The starting design is a 63-residue minibinder against a stress-response A/B barrel domain-containing protein from Actinomycetota. All structures and binding effects here come from computation, and none has been measured.

Target sequence: MIRSVIMVELRPGTSEQQVEAFRDALAAVPFERRRSFTFGRDLNLVEDTMDLVMISDFDDEDAYRAWMVDEAHRRVSRDLLHPIANRIVRGQFQL

Starting design: MEEIYELRDGEFEFIVVVDENNTAKVYSVINGKEYLLRELPVDASTREEAFEVGVKVLEAFSV

Predicted starting complex, target first:
Amino acid sequence: MIRSVIMVELRPGTSEQQVEAFRDALAAVPFERRRSFTFGRDLNLVEDTMDLVMISDFDDEDAYRAWMVDEAHRRVSRDLLHPIANRIVRGQFQL
Amino acid sequence: MEEIYELRDGEFEFIVVVDENNTAKVYSVINGKEYLLRELPVDASTREEAFEVGVKVLEAFSV
């Protein structure tokens, strides 16, 4: 099982409604090889933190690669992520 | 002098701007609006090279 951890820094002026629309659309992507999805807003407990934290678990590396090219996921990224994300950092590891 | 490449991969419109310092800015274009995705060092002097840079950035700018 592969755990993907992704953090997003939001563009200035991004609304709560935009973040919620992105979260809801990403959660709704029909991809049965994604076993879990966790989404949270960073708590800003220290300086220089990101704004969003996402954790997704995939069956294996092939599932993750298929996710990256999934058309419904790519549309969510284009339409809902690109307008709100200033920067993305990520890591994937074996569970 | 900047080189500006207006590019498309299927439905995905994007722009790659390469400056004289070999720094690329890659923008996603949605309904005529440009969203800077990434600024990175590259050596891209052709449309084809700019396309490859931009596609890799668009693919990486996802969750």

The binder's strands lie against the end of a target helix and the loop after it. Binder S28, Y35 and L37 gather around target H82, while binder E11, F12 and I30 meet the arginine-rich stretch holding R74, R75 and R78. At the binder's C-terminus, F61 rests against target H82, A85 and I88, and V63 reaches into a hydrophobic pocket formed by target I6, F22, L26, M54 and L81.

## Round 1: F61S and V63K

With F61S and V63K together, predicted binding is much weaker, and the complex can no longer be modelled reliably. Serine gives up the ring that covered target A85 and I88, and lysine brings a charge to the position that occupied the hydrophobic pocket. Either could be costly, and this round cannot separate them.

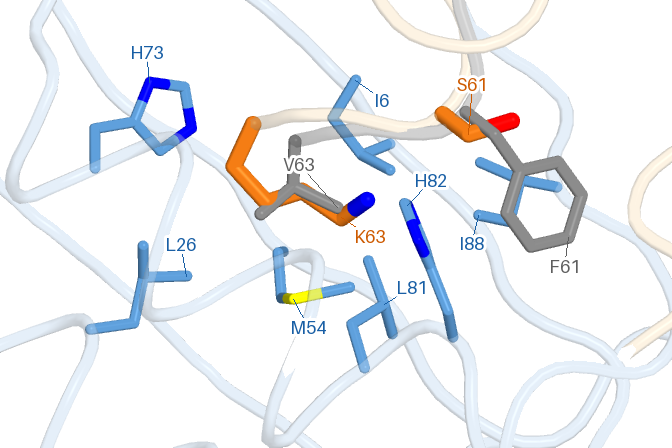
F61S and V63K near target I6, L26, M54, L81, H82 and I88, with old side chains gray, new ones orange and target residues blue. Each close-up shows one of several predicted models, with close polar atoms joined by dashes; the text goes by what most predictions agree on, which may be fewer bonds.

## Round 2: V63P

V63P is expected to enhance affinity, and it becomes the running best. Like valine, proline touches target I6, F22, L26, M54 and L81 and makes a backbone hydrogen bond with W67. Since the partners are unchanged, the contacts alone do not explain the gain. Proline's ring may hold the end of the chain in a shape that suits the pocket.

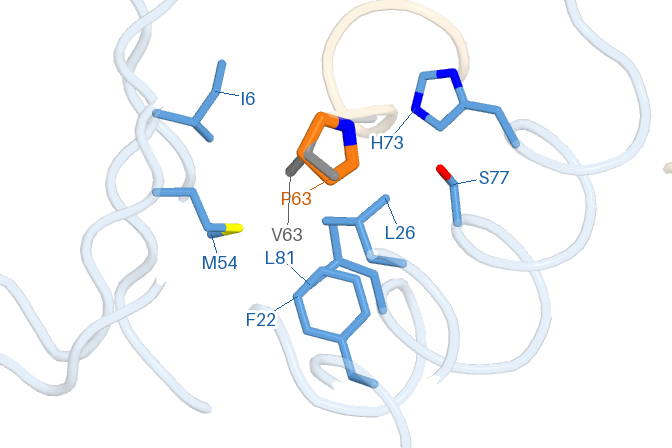
V63P among target I6, F22, L26, M54 and L81.

## Round 3: S28I

Predicted binding is far weaker with S28I, and no dependable placement on the target emerges. The serine, on the binder's third strand, sits against target H82 and hydrogen bonds to it. Isoleucine has no hydroxyl and takes more room, so it probably both removes that bond and crowds the histidine.

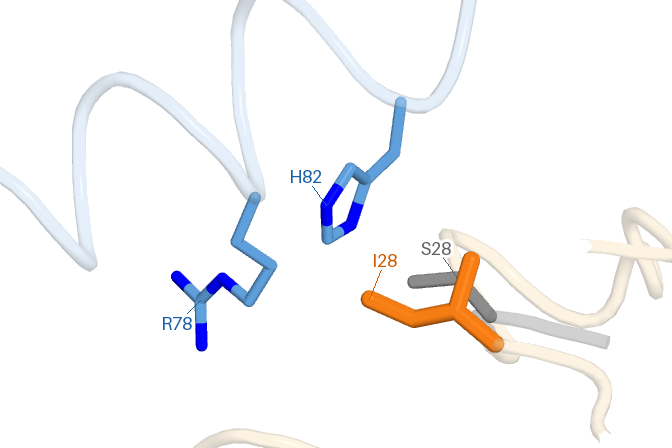
S28I beside target R78 and H82.

## Round 4: I30V

Shortening a residue on the same strand, I30V, gives stronger predicted binding. Isoleucine touched target R78 and P83, whereas valine keeps only R78. Nearby, binder E11 gains a salt bridge with R78 and D9 a backbone hydrogen bond with R74, although F12 loses contact with R75 and F61 its side-chain contact with H82. The smaller residue may let the acidic turn settle closer to the arginines. The running best now carries V30 and P63.

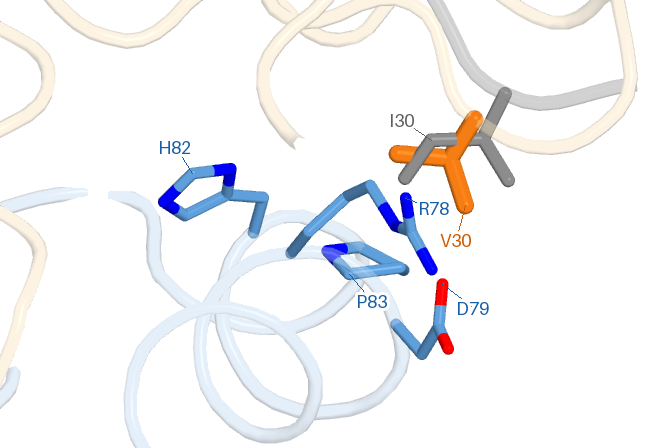
I30V with target R78, D79, H82 and P83.

## Round 5: L36V and S62K

The pair L36V and S62K is expected to reduce affinity sharply. Binder position 36 keeps its backbone hydrogen bond with target R11. K62 keeps the one with R90, and reaches target M68, H73 and S77, but its positive charge ends up near R74. Binder P63 also loses target I6. Repulsion and a shifted tail are plausible causes, though L36V may contribute.

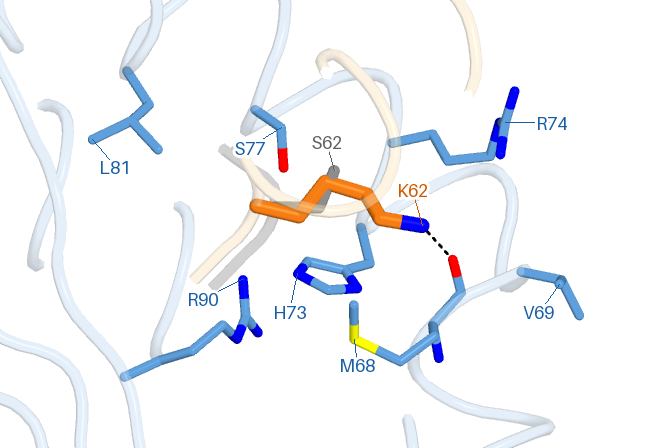
S62K near target M68, H73, R74, S77 and R90.

## Round 6: N22G and A60S

Combining N22G with A60S leaves predicted binding about the same, so neither is carried forward. Binder position 22 has no lasting contact with the target in either form. Position 60, in the binder's helix, hydrogen bonds to target R90 through the backbone, which serine can do as well as alanine.

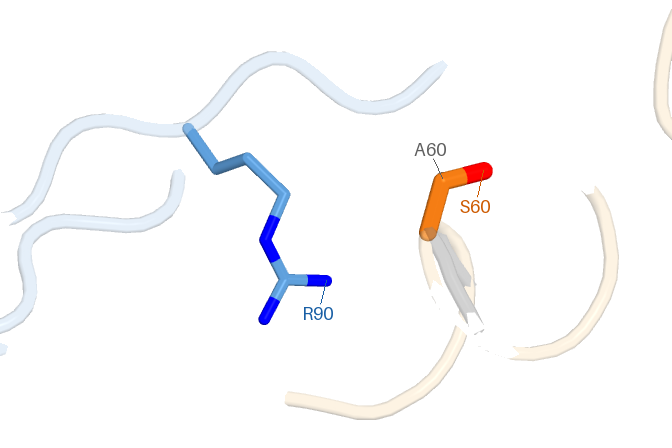
A60S next to target R90.

## Round 7: L37Y

L37Y makes predicted binding much weaker. Leucine, on the binder's fourth strand, leans against target H82, and tyrosine keeps that contact while extending to A85. Elsewhere, however, binder Y35 loses H82, P63 loses I6, and D9 loses its backbone bond with R74. The larger ring seems to gain its reach by displacing other parts of the interface.

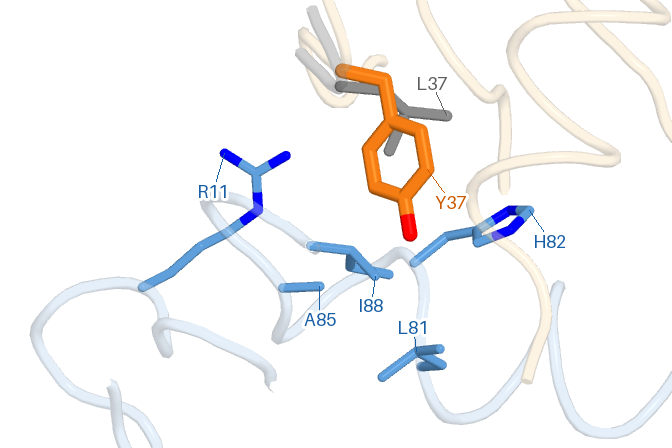
L37Y with target R11, L81, H82, A85 and I88.

## Round 8: L37I

L37I is expected to reduce affinity, though less than tyrosine does. Isoleucine still touches target H82, and a few contacts appear elsewhere, but binder D9 loses its backbone bond with R74 and E11 no longer lies against R75. As the two side chains are isomers, shape is the likely issue: branching next to the backbone may change how the sheet seats.

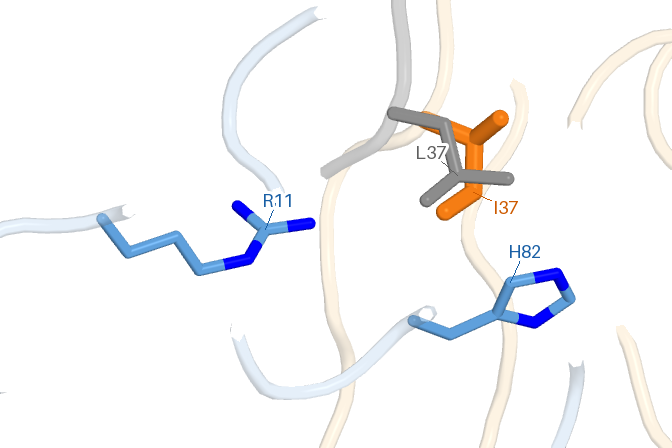
L37I beside target R11 and H82.

## Round 9: F12M and S28L

Predicted binding is far weaker when F12M and S28L come together, and the binder's position becomes uncertain. F12 lay across target R74, R78 and H82, offering a flat face that methionine lacks. Leucine at 28, like isoleucine earlier, replaces the hydroxyl that bonded to H82 with hydrophobic bulk. That precedent makes S28L a suspect, but leaves the effect of F12M unknown.

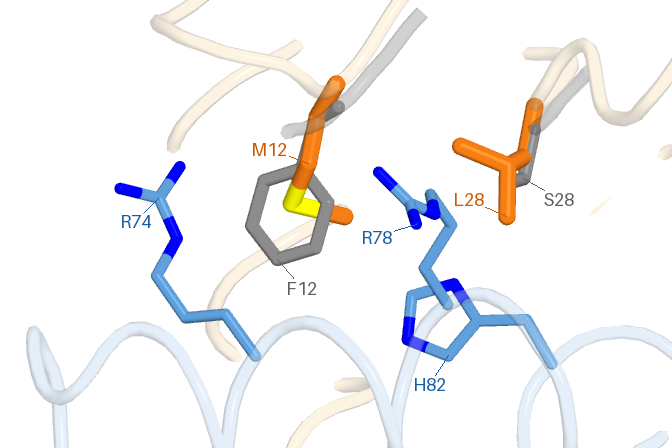
F12M and S28L near target R74, R78 and H82.

## Round 10: E34P

E34P has no appreciable effect on predicted binding. Neither glutamate nor proline at this fourth-strand position makes steady contact with the target. Binder V30 picks up target P83 without evident benefit, and the running best keeps E34.

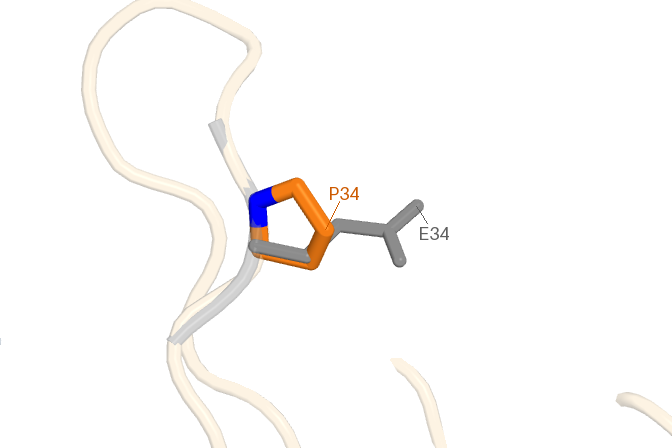
E34P, with no target residue close enough to be drawn.

## Round 11: N31K

Affinity is expected to stay much the same with N31K. The residue lies in a binder loop and does not engage the target before or after, which probably explains why the added charge is tolerated. The mutation is not kept.

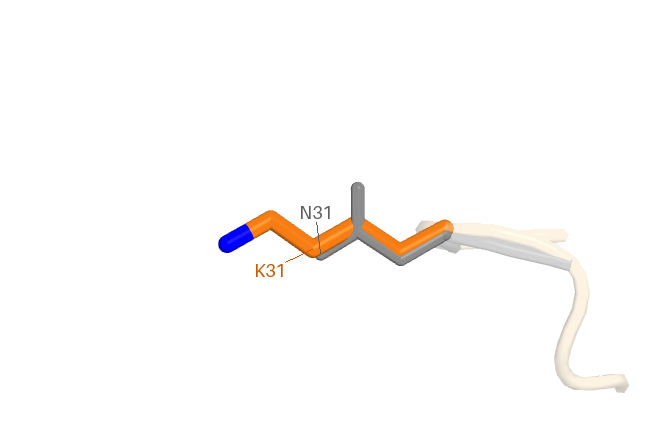
N31K, with no target residue near enough to show.

## Round 12: Y35F

With Y35F, predicted binding is essentially unchanged. Phenylalanine covers target R11, H82 and P83 just as tyrosine does, suggesting that the ring makes the useful contact and the hydroxyl adds little. The running best retains Y35.

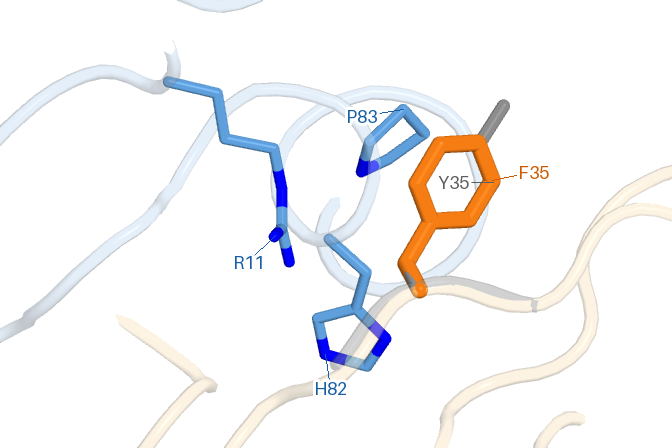
Y35F against target R11, H82 and P83.

## Round 13: F12L and L58R

Together, F12L and L58R are expected to reduce affinity greatly. L12 still meets target R74 and R78 but no longer reaches H82. In the binder's helix, L58 only grazed H82, and its replacement puts a positive charge near target R74. Binder P63 also loses I6. The repulsion recalls S62K, but the missing aromatic ring could matter too.

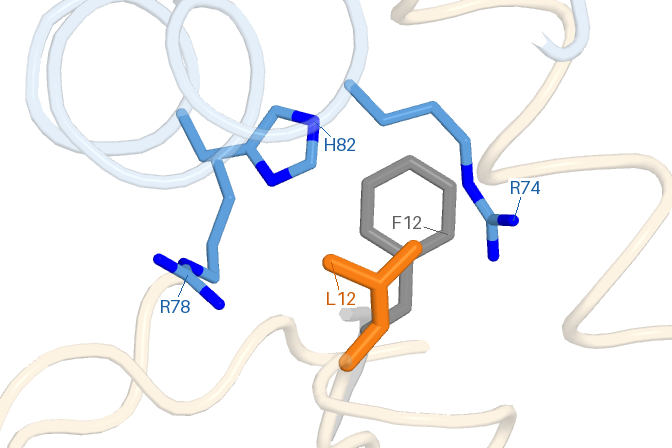
F12L with target R74, R78 and H82.

## Round 14: A60V and P63L

A60V with P63L gives much weaker predicted binding. V60 preserves the backbone bond with target R90. L63 keeps proline's pocket partners and adds M54 and H73, while binder F61 loses target R87. These contacts do not account for so large a drop. Leucine may be too big or flexible for the pocket, or valine, a poorer helix former than alanine, may disturb the helix end.

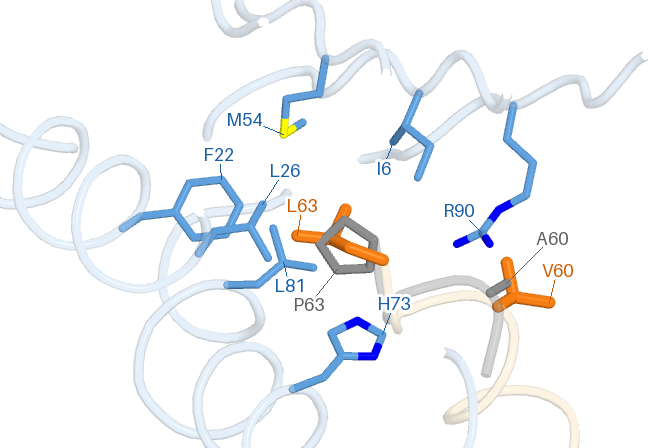
P63L and A60V with target I6, F22, L26, M54, H73, L81 and R90.

## Round 15: L37E

Predicted binding is far weaker with L37E, leaving no trustworthy model of the complex. Glutamate replaces the nonpolar surface against target H82 with a charge that is probably costly to bury there. Alongside the tyrosine and isoleucine results, this suggests that the position depends on both leucine's shape and its hydrophobicity.

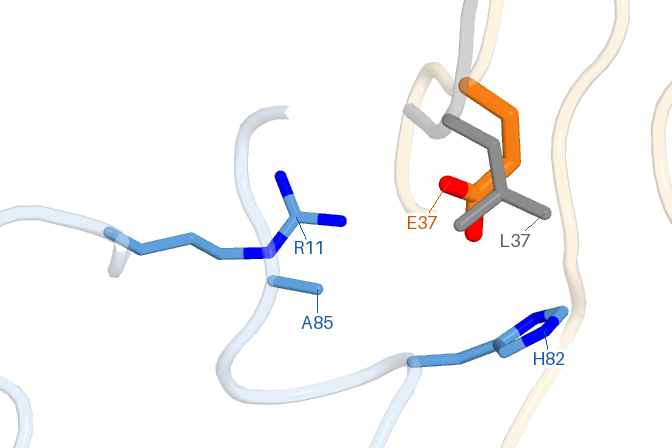
L37E near target R11, H82 and A85.

## Round 16: P63E

P63E is expected to reduce affinity substantially. Glutamate hydrogen bonds to target S56 and W67 and touches L26 and M54, but gives up proline's contacts with I6, F22 and L81. Binder E59 also loses its backbone bond with R90. The new polar bonds apparently cannot pay for placing a carboxylate in a largely hydrophobic pocket.

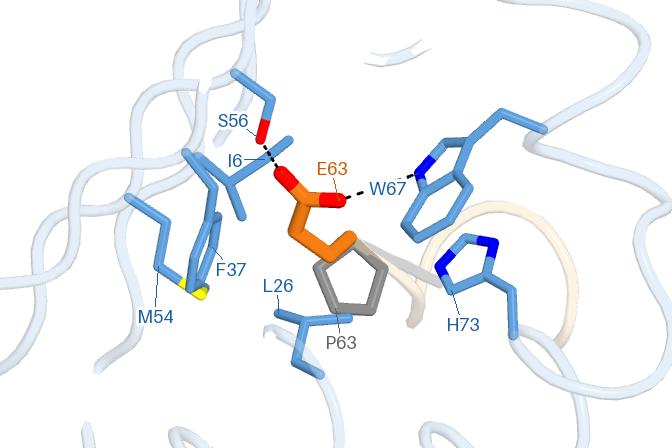
P63E among target I6, L26, M54, S56, W67 and H73.

## Round 17: E3K and E6K

Predicted binding is stronger with E3K and E6K, and both join the running best. These first-strand positions make no steady target contact before or after. Binder F12 regains target R75 but loses H82, while D9 loses its backbone bond with R74 and F61 loses R87. None of this clearly explains the gain. Reducing the binder's considerable negative charge may help indirectly, and neither mutation can be credited alone.

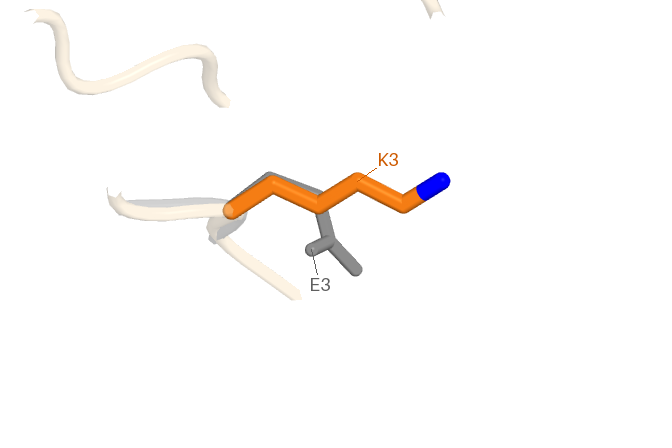
E3K, with no target residue close enough to be drawn.

## What this target wants from a binder

The best design overall carries E3K, E6K, I30V and V63P. Its predicted binding is much stronger than that of the starting design, and its interface is modelled with confidence.

Final design: MEKIYKLRDGEFEFIVVVDENNTAKVYSVVNGKEYLLRELPVDASTREEAFEVGVKVLEAFSP

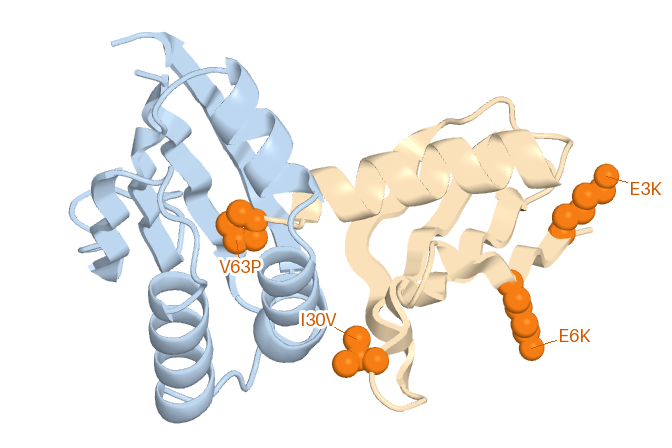
The whole final complex, with the target pale blue, the binder pale orange and side chains that differ from the start shown as orange spheres.

The predictions favor a compact nonpolar residue at binder position 63, with proline the best tried, in the pocket of target I6, F22, L26, M54 and L81. Leading into it, binder residues 59, 60 and 62 make backbone hydrogen bonds with target R90, and F61 covers A85 and I88, although that ring is never tested alone.

Around target H82, they favor a small hydrogen-bonding serine at binder position 28, leucine at 37, and either tyrosine or phenylalanine at 35. Along target R74, R75 and R78, the best design places valine at 30, the ring of F12, and salt bridges from D9 and E11. F12 is changed only alongside other mutations, so the case for it is less certain.

The predictions argue against charge at binder position 63, bulk at 28, and an aromatic, beta-branched or acidic residue at 37. Positive charge near target R74 also looks worth avoiding, though that evidence comes from paired mutations, and lysines away from the interface, at 3 and 6, are favored as a pair. Extra contacts are a poor guide here, since several larger side chains touch more of the target in designs whose predicted binding is weaker.